# Design review: a nanobody against an Alkalimarinus STAS domain-containing protein

Target, the STAS domain-containing protein from Alkalimarinus: MLQFSKSDINNTPEATALAADVTVQNADTLLLTGDVTAQNVVALRAKGEAMIQSLHSKSVINLSGLCSANTITLSLLLSWLRFAKRSNVSLTISQPPNTLFDMARVSGLELVLPFESVGR

Starting nanobody: QVQLQESGGGSVQAGGSLTLSCAASGYDDEDTFDGWFRQAPGKENEGVAAIWGDDGETTYADSVKGRFTISRDNAKDTVYLRMNSLKPEDTAIYYCASLIINDDPFGLHFYWGQGTQVTVSS

Backbone model:
Amino acid sequence: MLQFSKSDINNTPEATALAADVTVQNADTLLLTGDVTAQNVVALRAKGEAMIQSLHSKSVINLSGLCSANTITLSLLLSWLRFAKRSNVSLTISQPPNTLFDMARVSGLELVLPFESVGR
Amino acid sequence: QVQLQESGGGSVQAGGSLTLSCAASGYDDEDTFDGWFRQAPGKENEGVAAIWGDDGETTYADSVKGRFTISRDNAKDTVYLRMNSLKPEDTAIYYCASLIINDDPFGLHFYWGQGTQVTVSS
């Protein structure tokens, strides 16, 4: 039974899921890249939590390298936002893929996901 | 199964006040946040207010800031939306919602109430 859409069947070099990763840039940016999946999200969450604890008090999650647009990715973002709040780090979200932004909007999550208006 | 039940809707003149309630029932883990959403005739669903379950932080749509207040009574599992200085454009069906993030499997569960009508006459 498939969780993949038909758009994922293009026998390209990316037929398997792209590796996902989370890294820190400039002590004020959490960079999420690749394809967030059910198989990697728990590890990504834990890795991001460790990094959030050392971020500047006003920091950004940059999604410019994110390839996924799914509810697992939205869950990850929400989980990190709550962890950051408990760690006294105020996060905003920059450069979401349009499809992820649209998914958040139609799901009513736009109110609680702090997307930056510039460059969205 | 989580069930949400709204109450407190009705008709009011512009400038008036109403308080909506949303009672949760069922067996569940701690929710991540609770919120109020509204849908006016011919318009898309709009988030109105949210309150986080862990620390009580609140967020409001710009159109209601200063007029509406969301609050939660944890002892009663009830979320409130106090609406003051009501305007005709606040006329809508108001829905409460709860969002729960599970860890196993990791994911979102979003629960909605049936909705309650608020009508504001000019």
């Amino acid at each position: 039974m498939l969780q993949f859409s038909k758009s994922d069947i293009n026998n390209t070099p990316e037929a398997t899921a792209l590796a996902a990763d989370v890294t820190v840039q400039n002590a004020d940016t959490l960079l999420l890249t690749g394809d967030v999946t059910a198989q990697n999200v728990v590890a990504l969450r834990a890795k991001g939590e460790a990094m959030i604890q050392s971020l500047h008090s006003k920091s950004v999650i940059n999604l410019s390298g994110l390839c996924s647009a799914n509810t697992i990715t939205l869950s990850l973002l929400l989980s990190w936002l709550r962890f950051a709040k408990r760690s006294n780090v105020s996060l905003t979200i920059s450069q979401p893929p349009n499809t992820l932004f649209d998914m958040a909007r139609v799901s009513g999550l736009e109110l609680v996901l702090p997307f930056e208006s510039v460059g969205r | 199964q989580v069930q949400l039940q709204e109450s407190g809707g009705g008709s009011v003149q512009a400038g008036g006040s109403l308080t909506l309630s949303c009672a949760a029932s069922g067996y569940d883990d701690e929710d991540t946040f609770d919120g109020w959403f509204r849908q006016a005739p011919g318009k898309e669903n709009e988030g109105v207010a949210a309150i986080w379950g862990d620390d009580g932080e609140t967020t409001y749509a710009d159109s209601v800031k200063g007029r509406f207040t969301i609050s939660r009574d944890n002892a009663k599992d009830t979320v409130y939306l106090r609406m003051n200085s009501l305007k005709p454009e606040d006329t809508a069906i108001y829905y409460c919602a709860s969002l729960i993030i599970n860890d196993d499997p990791f994911g979102l569960h979003f629960y909605w109430g049936q909705g309650t009508q608020v009508t504001v006459s000019s």

Every structure and binding verdict here came from computation, not from experiment. Numbering is sequential along each chain and follows no antibody scheme.

The site combined a largely nonpolar helical surface (target V41, S75, L76, L78, S79), basic residues (R45, R82, K85, R86) and a hydrophobic loop (G108, L109, L111, V112). In the starting nanobody, CDR3 lay against the helices, CDR1's F33 met the loop, and CDR2 set W52 and three acids, D54, D55 and E57, around target R82.

## Round 1: F33Y, F106W

Binder F33 packed on target L109 and V112, while F106 in CDR3 covered target V41, R45, S75, L76 and S79. In the prediction, this pair seemed unfavorable to binding, and the starting design remained the running best.

Y33 kept only V112, and W106 only V41 and R45. The added hydroxyl or the larger ring may have fitted poorly, but their effects were not separated.

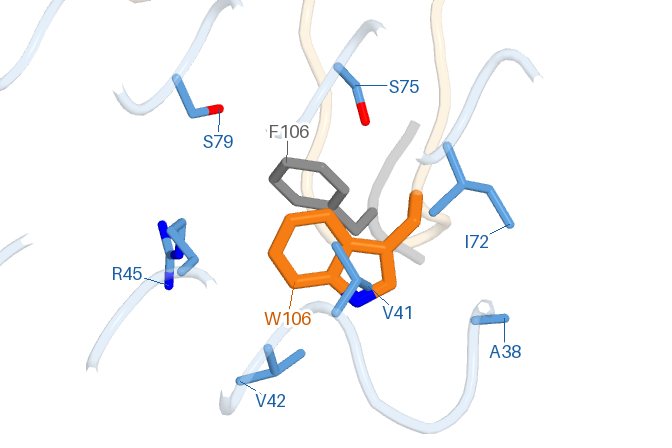
F106W near target V41, R45 and S75, with the old side chain gray, the new one orange and target residues blue. Each close-up shows one of several predicted models, with close polar atoms joined by dashes; a bond that most other predictions lack is treated as absent in the text.

## Round 2: D103K, D104E

In CDR3, D103 formed a salt bridge with target R45, and D104 had no steady contact. Given these mutations, the model expected improved binding, and both were carried forward.

Neither new side chain held the target steadily. However, binder N102 gained hydrogen bonds to target R45 and S79, and binder I101 reached R82. Giving up the salt bridge may have let the neighboring residues settle better.

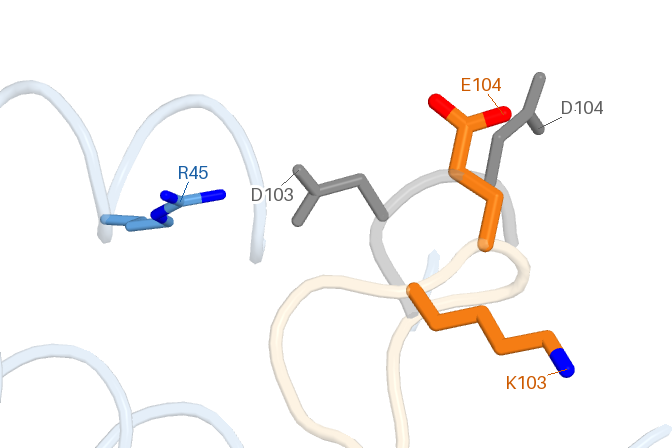
D103K and D104E with target R45.

## Round 3: I101W, L108Y

CDR3's I101 touched target L78 and R82, and its L108 lay against target T71, L74, S75 and L109. The two aromatics made predicted binding much weaker and were dropped.

The pose shifted: W101 met target V42, and Y108 hydrogen-bonded to R45 while still touching S75. Binder D55 and E57 lost their bridges to R82, suggesting that the extra bulk displaced even CDR2.

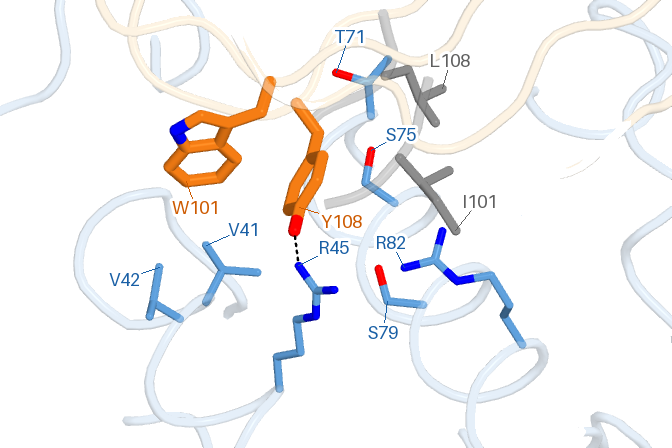
L108Y and I101W among target V42, R45 and S75.

## Round 4: L99I, F110Y

In CDR3, L99 grazed target L78 and L109, and F110 rested on that same L109. The computed verdict on this pair: probable improvement. Both joined the running best.

I99 made no steady contact, while Y110 packed against target S107 and hydrogen-bonded to its backbone. Binder D31 gained a bridge to target R86, and binder T59 a bond to the L111 backbone. The new hydroxyl plausibly helped, though I99 may have contributed indirectly.

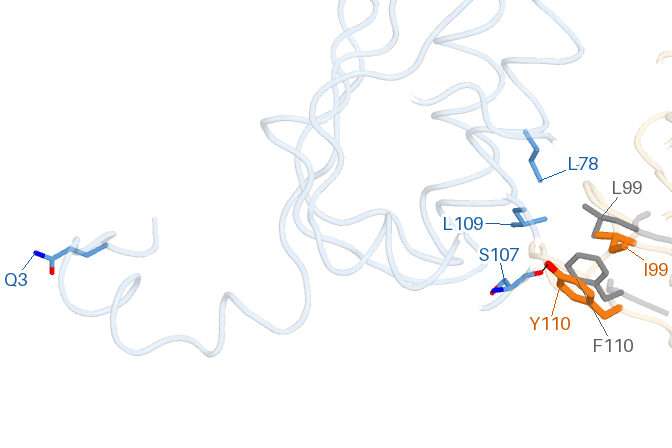
F110Y and L99I near target L78, S107 and L109.

## Round 5: I101L, F106L

Binder I101 now touched target S75 and L78, and F106 touched V41, R45, S75 and L76. Placed in the running best, the two leucines seemed inconsequential for predicted binding and were not kept.

L101 added target S79, whereas L106 retained only S75 and L76. Gains and losses elsewhere may have balanced, and an aromatic ring at 106 appeared dispensable.

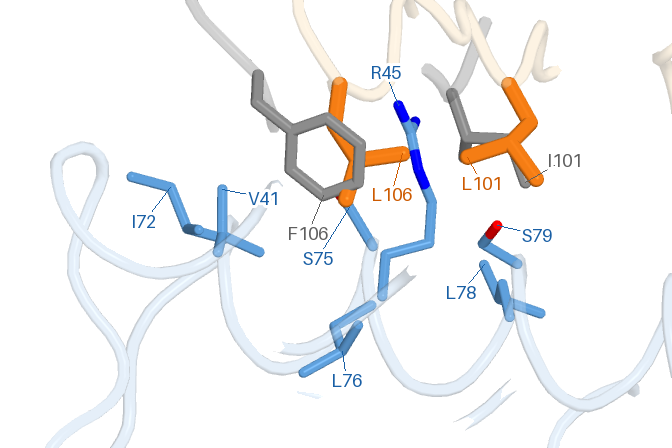
F106L and I101L beside target S75, L76, L78 and S79.

## Round 6: I101L, H109L

Binder I101 sat on target S75 and L78, while H109, also in CDR3, had no steady partner. With these mutations, the model expected essentially unaltered binding, so the running best stood.

L101 traded target L78 for S79, and the binder's new L109 also lacked a partner. A conservative swap and a change outside the contacts probably offered little to gain.

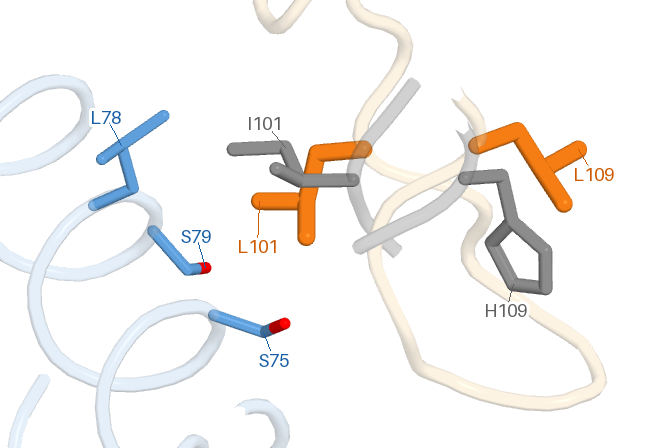
I101L and H109L with target S75, L78 and S79.

## Round 7: D31T, D55G, F106W, L108F

Binder D31 bridged to target R86, and D55 to R82 and K85. In CDR3, F106 covered target V41, R45, S75 and L76, and L108 covered T71, L74 and S75. The four mutations made modelled binding weaker and were discarded.

T31 only brushed target R82, G55 had no steady contact, and binder E57 lost its R82 bridge. Both larger rings found packing partners, which apparently did not offset the lost charge pairing.

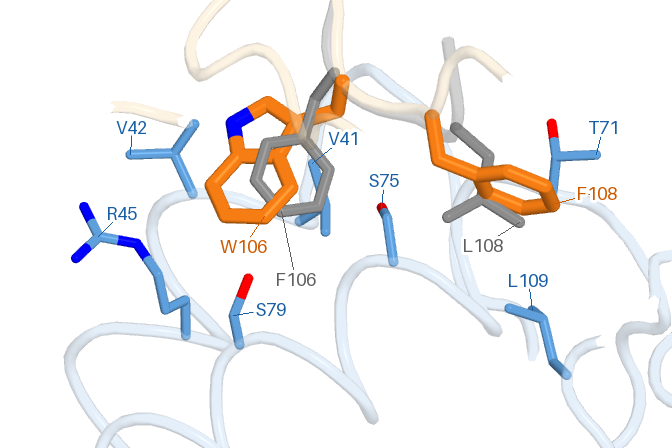
F106W and L108F among target V41, R45, T71 and L109.

## Round 8: D28V, I101L

D28 in CDR1 had no steady contact, and binder I101 met target S75 and L78. The prediction for this pair on the target: probably a wash. Neither was retained.

V28 likewise found no partner, and L101 touched only target S79. Removing an unpaired acid seemed to cost little.

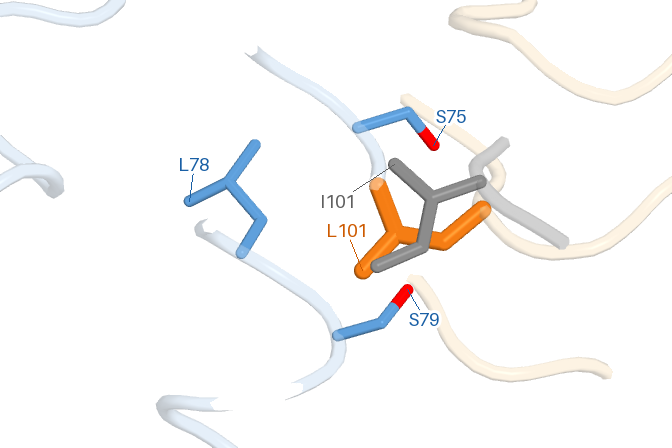
I101L beside target S75, L78 and S79.

## Round 9: W52K, T59L, I101H, G107F

In CDR2, W52 packed against target L78, R82 and V112, and T59 bonded to the L111 backbone. In CDR3, I101 touched target S75 and L78, and the G107 backbone bonded to S75. This set seemed highly unfavorable to predicted binding and was rejected.

The model could not place the nanobody reliably, so no contacts explain the result. A lysine facing target R82 and a ring replacing glycine were both plausible liabilities.

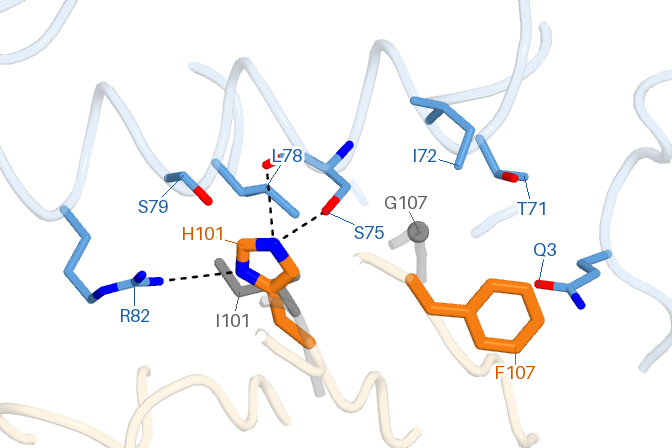
I101H and G107F with target S75, L78 and R82.

## Round 10: W52Y, D55Y

Binder W52 spanned target L78, R82 and V112, while D55 paired with R82 and K85. Given two tyrosines here, the model expected greatly diminished binding, and the running best stayed.

Y52 moved to target K85 and Y55 to R86. Binder E57 lost both salt bridges, and F33 left target L109. Losing the broad indole and a negative charge together probably undid CDR2's fit.

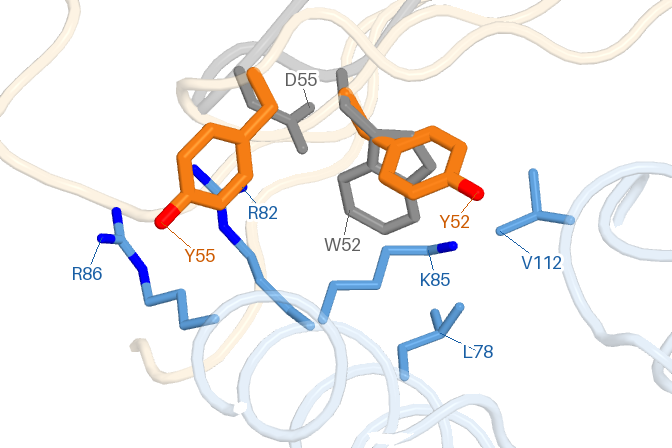
W52Y and D55Y near target R82, K85 and R86.

## Round 11: F33N, L108M

Binder F33 lay on target L109 and V112, and binder L108 on T71, L74 and S75. These mutations made computed binding weaker and were left behind.

N33 kept only V112. M108 packed on target T71, L74 and L109 and bonded through its backbone to S75, a bond that binder G107 lost. Since methionine stayed well engaged, the polar asparagine facing a hydrophobic loop was the likelier cause.

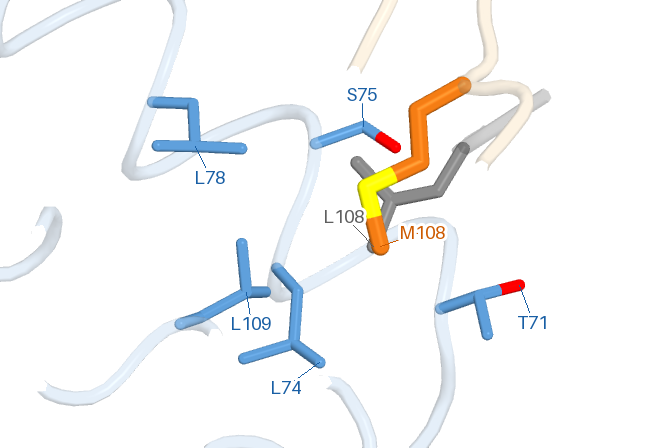
L108M among target T71, L74, S75 and L109.

## Round 12: D31E, G107S

Binder D31 paired with target R86, and the backbone of binder G107 bonded to S75. The modelled effect of the pair: probable impairment. Neither was adopted.

E31 preserved the salt bridge, but the new serine only skimmed S75, and binder L108 lost target T71 and L74. Glycine may have allowed a loop shape less accessible to serine, although the longer acid could also have mattered.

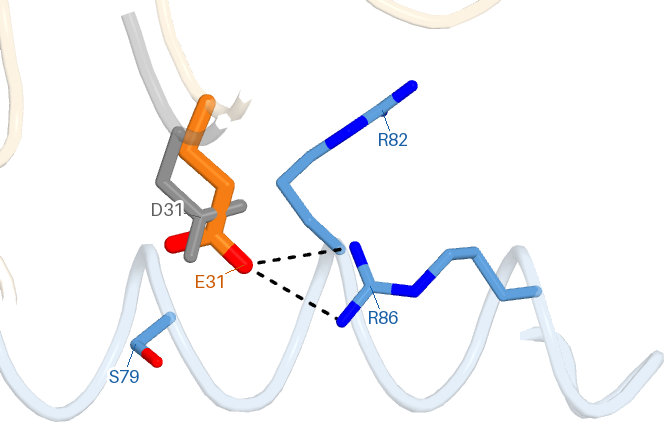
D31E beside target S79, R82 and R86.

## Round 13: W52Y, F106R

Binder W52 contacted target L78, R82 and V112, and F106 contacted V41, R45, S75 and L76. In the running best, these mutations appeared strongly unfavorable to predicted binding and were dropped.

Y52 held R82 and V112, adding a bond to the V112 backbone, but lost L78. R106 made only glancing contacts, and binder D31 lost its R86 bridge. Both the smaller ring and a positive charge near target R45 may have hurt.

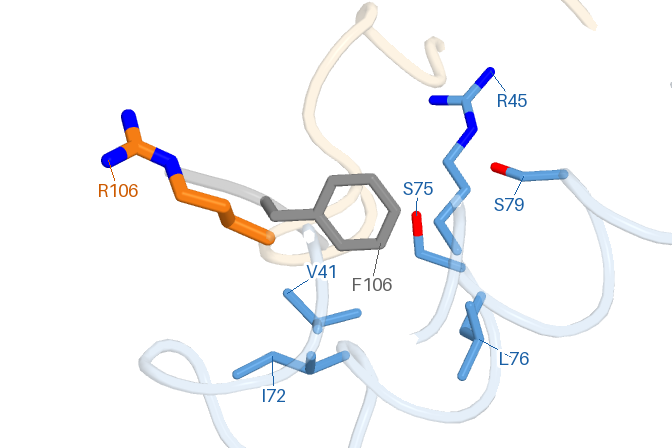
F106R near target V41, R45, I72 and S75.

## Round 14: N102Y, G107Q, L108W, Y110R

In CDR3, N102 bonded to target R45 and S79, G107 to target S75, and Y110 to target S107, while L108 covered target T71, L74 and S75. Given all four mutations, the model expected sharply diminished binding, and none was kept.

Y102 lost steady contact and Q107 scarcely reached S75. W108 made new hydrogen bonds, and R110 retained the bond to target S107. The damage therefore may have come from crowding out the small polar contacts at 102 and 107.

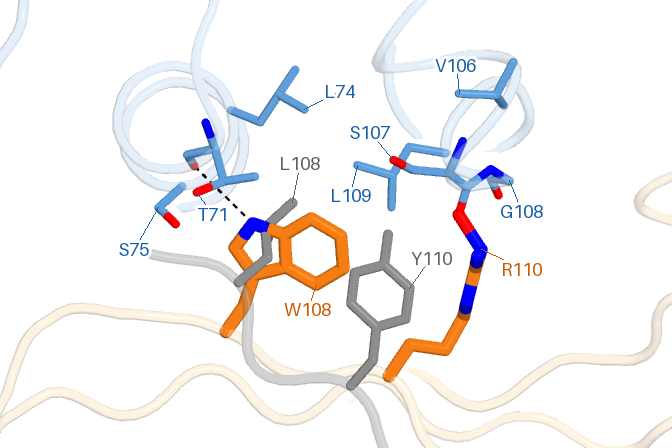
L108W and Y110R among target T71, S75, S107 and L109.

## Round 15: I101L, Y110G

Binder I101 touched target S75 and L78, and Y110 both packed on and bonded to target S107. The pair made predicted binding weaker, leaving the running best unchanged.

L101 kept L78, while G110 merely brushed target F4, and new contacts appeared near the target's N-terminus. Because I101L had been tolerated in other pairs, losing the tyrosine was the likelier cause.

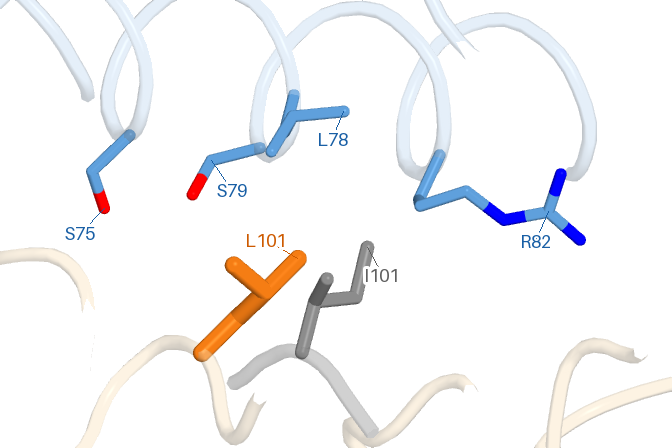
I101L with target S75, L78, S79 and R82.

## Round 16: D55Q, Y110I

Binder D55 bridged to target R82 and K85, and Y110 held target S107. The forecast for these mutations: probable impairment. Both were set aside.

Q55 bonded only to the K85 backbone, I110 packed on target L109, and binder W52 lost L78 and V112. An amide cannot form a salt bridge and an isoleucine side chain cannot hydrogen-bond, so either could account for the decline.

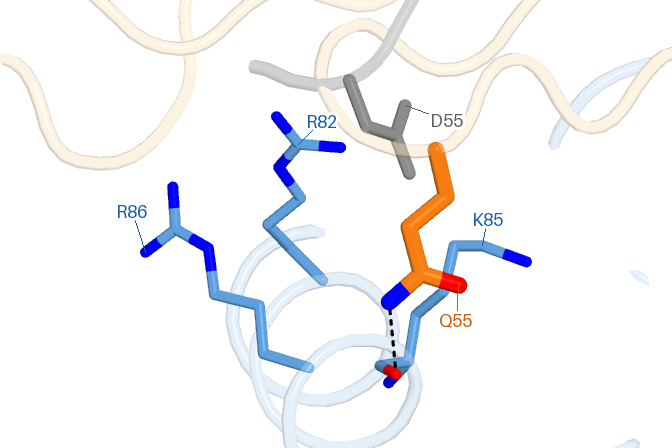
D55Q near target R82, K85 and R86.

## Round 17: I101V, F106N

Binder I101 rested on target S75 and L78, and F106 on V41, R45, S75 and L76. These smaller residues seemed to make little difference to modelled binding and were not carried forward.

V101 touched target S75, L78 and S79, while N106 kept only V41. The phenylalanine's broad packing was perhaps worth less than it looked, unless valine compensated.

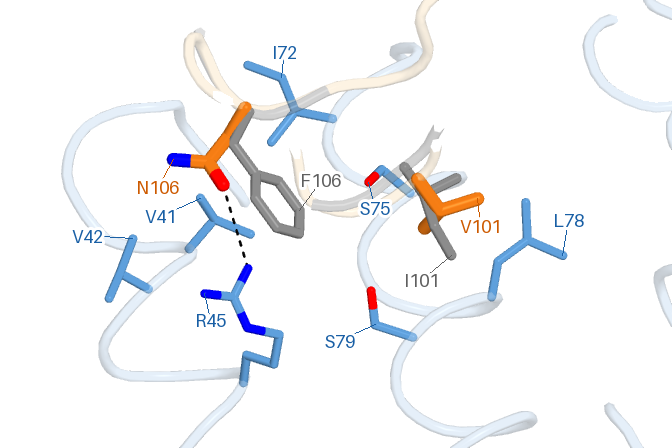
F106N and I101V among target V41, S75, L78 and S79.

## Round 18: T32S, I101L, P105N, F106L

T32 in CDR1 and P105 in CDR3 had no steady contacts. Binder I101 met target S75 and L78, and F106 met V41, R45, S75 and L76. Given this set, the model expected improved binding, and it became the running best.

S32 made no steady contact, and N105 grazed target V41, V42 and I72. L101 packed on S75 and S79. L106 covered V41, R45 and L76 and took over the backbone bond to S75 from binder G107. The leucines alone had been neutral in round 5, so T32S, P105N or both made the difference, possibly because removing proline let CDR3 relax.

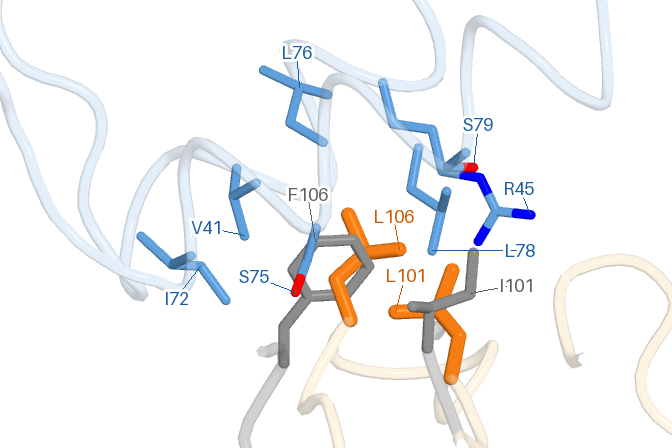
F106L and I101L beside target V41, R45, S75, L76 and S79.

## The final design

The round 18 design was the best overall, with far better predicted binding than the start. It carried T32S, L99I, I101L, D103K, D104E, P105N, F106L and F110Y.

Final nanobody: QVQLQESGGGSVQAGGSLTLSCAASGYDDEDSFDGWFRQAPGKENEGVAAIWGDDGETTYADSVKGRFTISRDNAKDTVYLRMNSLKPEDTAIYYCASIILNKENLGLHYYWGQGTQVTVSS

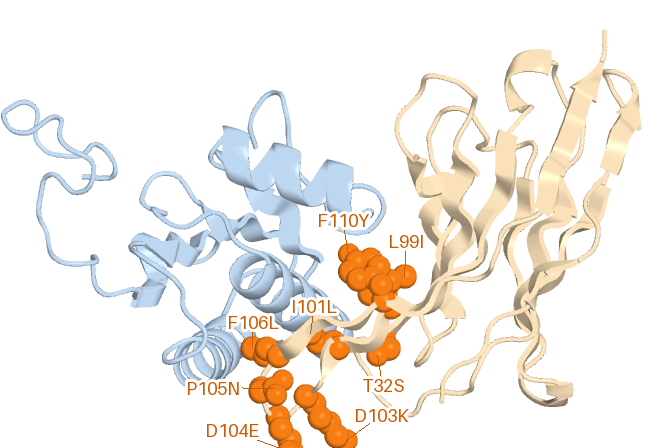
The final complex, with the target pale blue, the binder pale orange and side chains that differ from the start as orange spheres.

## What this target wants from a binder

The predictions favored acids facing target R82, K85 and R86, supplied by binder E30, D31, D54, D55 and E57. Alongside them, they favored binder W52 across target L78, R82 and V112, and binder F33 on target L109 and V112. Every round that replaced D31, F33, W52 or D55 fared worse, although always with other mutations present.

In CDR3, the predictions favored a modest aliphatic residue at 101, leucine at 108, and tyrosine at 110 to reach the backbone of target S107. They also favored keeping binder G107, with a CDR3 backbone bond to target S75. Position 106 accepted phenylalanine, leucine or asparagine, and the salt bridge from 103 to target R45 was dispensable.

The changes to avoid, judging from these combinations, were stripping paired acids, shrinking W52, putting arginine or tryptophan at 106, and placing rings at 101, 107 or 108. The predicted gains came from sets centered on CDR3 that left CDR2 intact.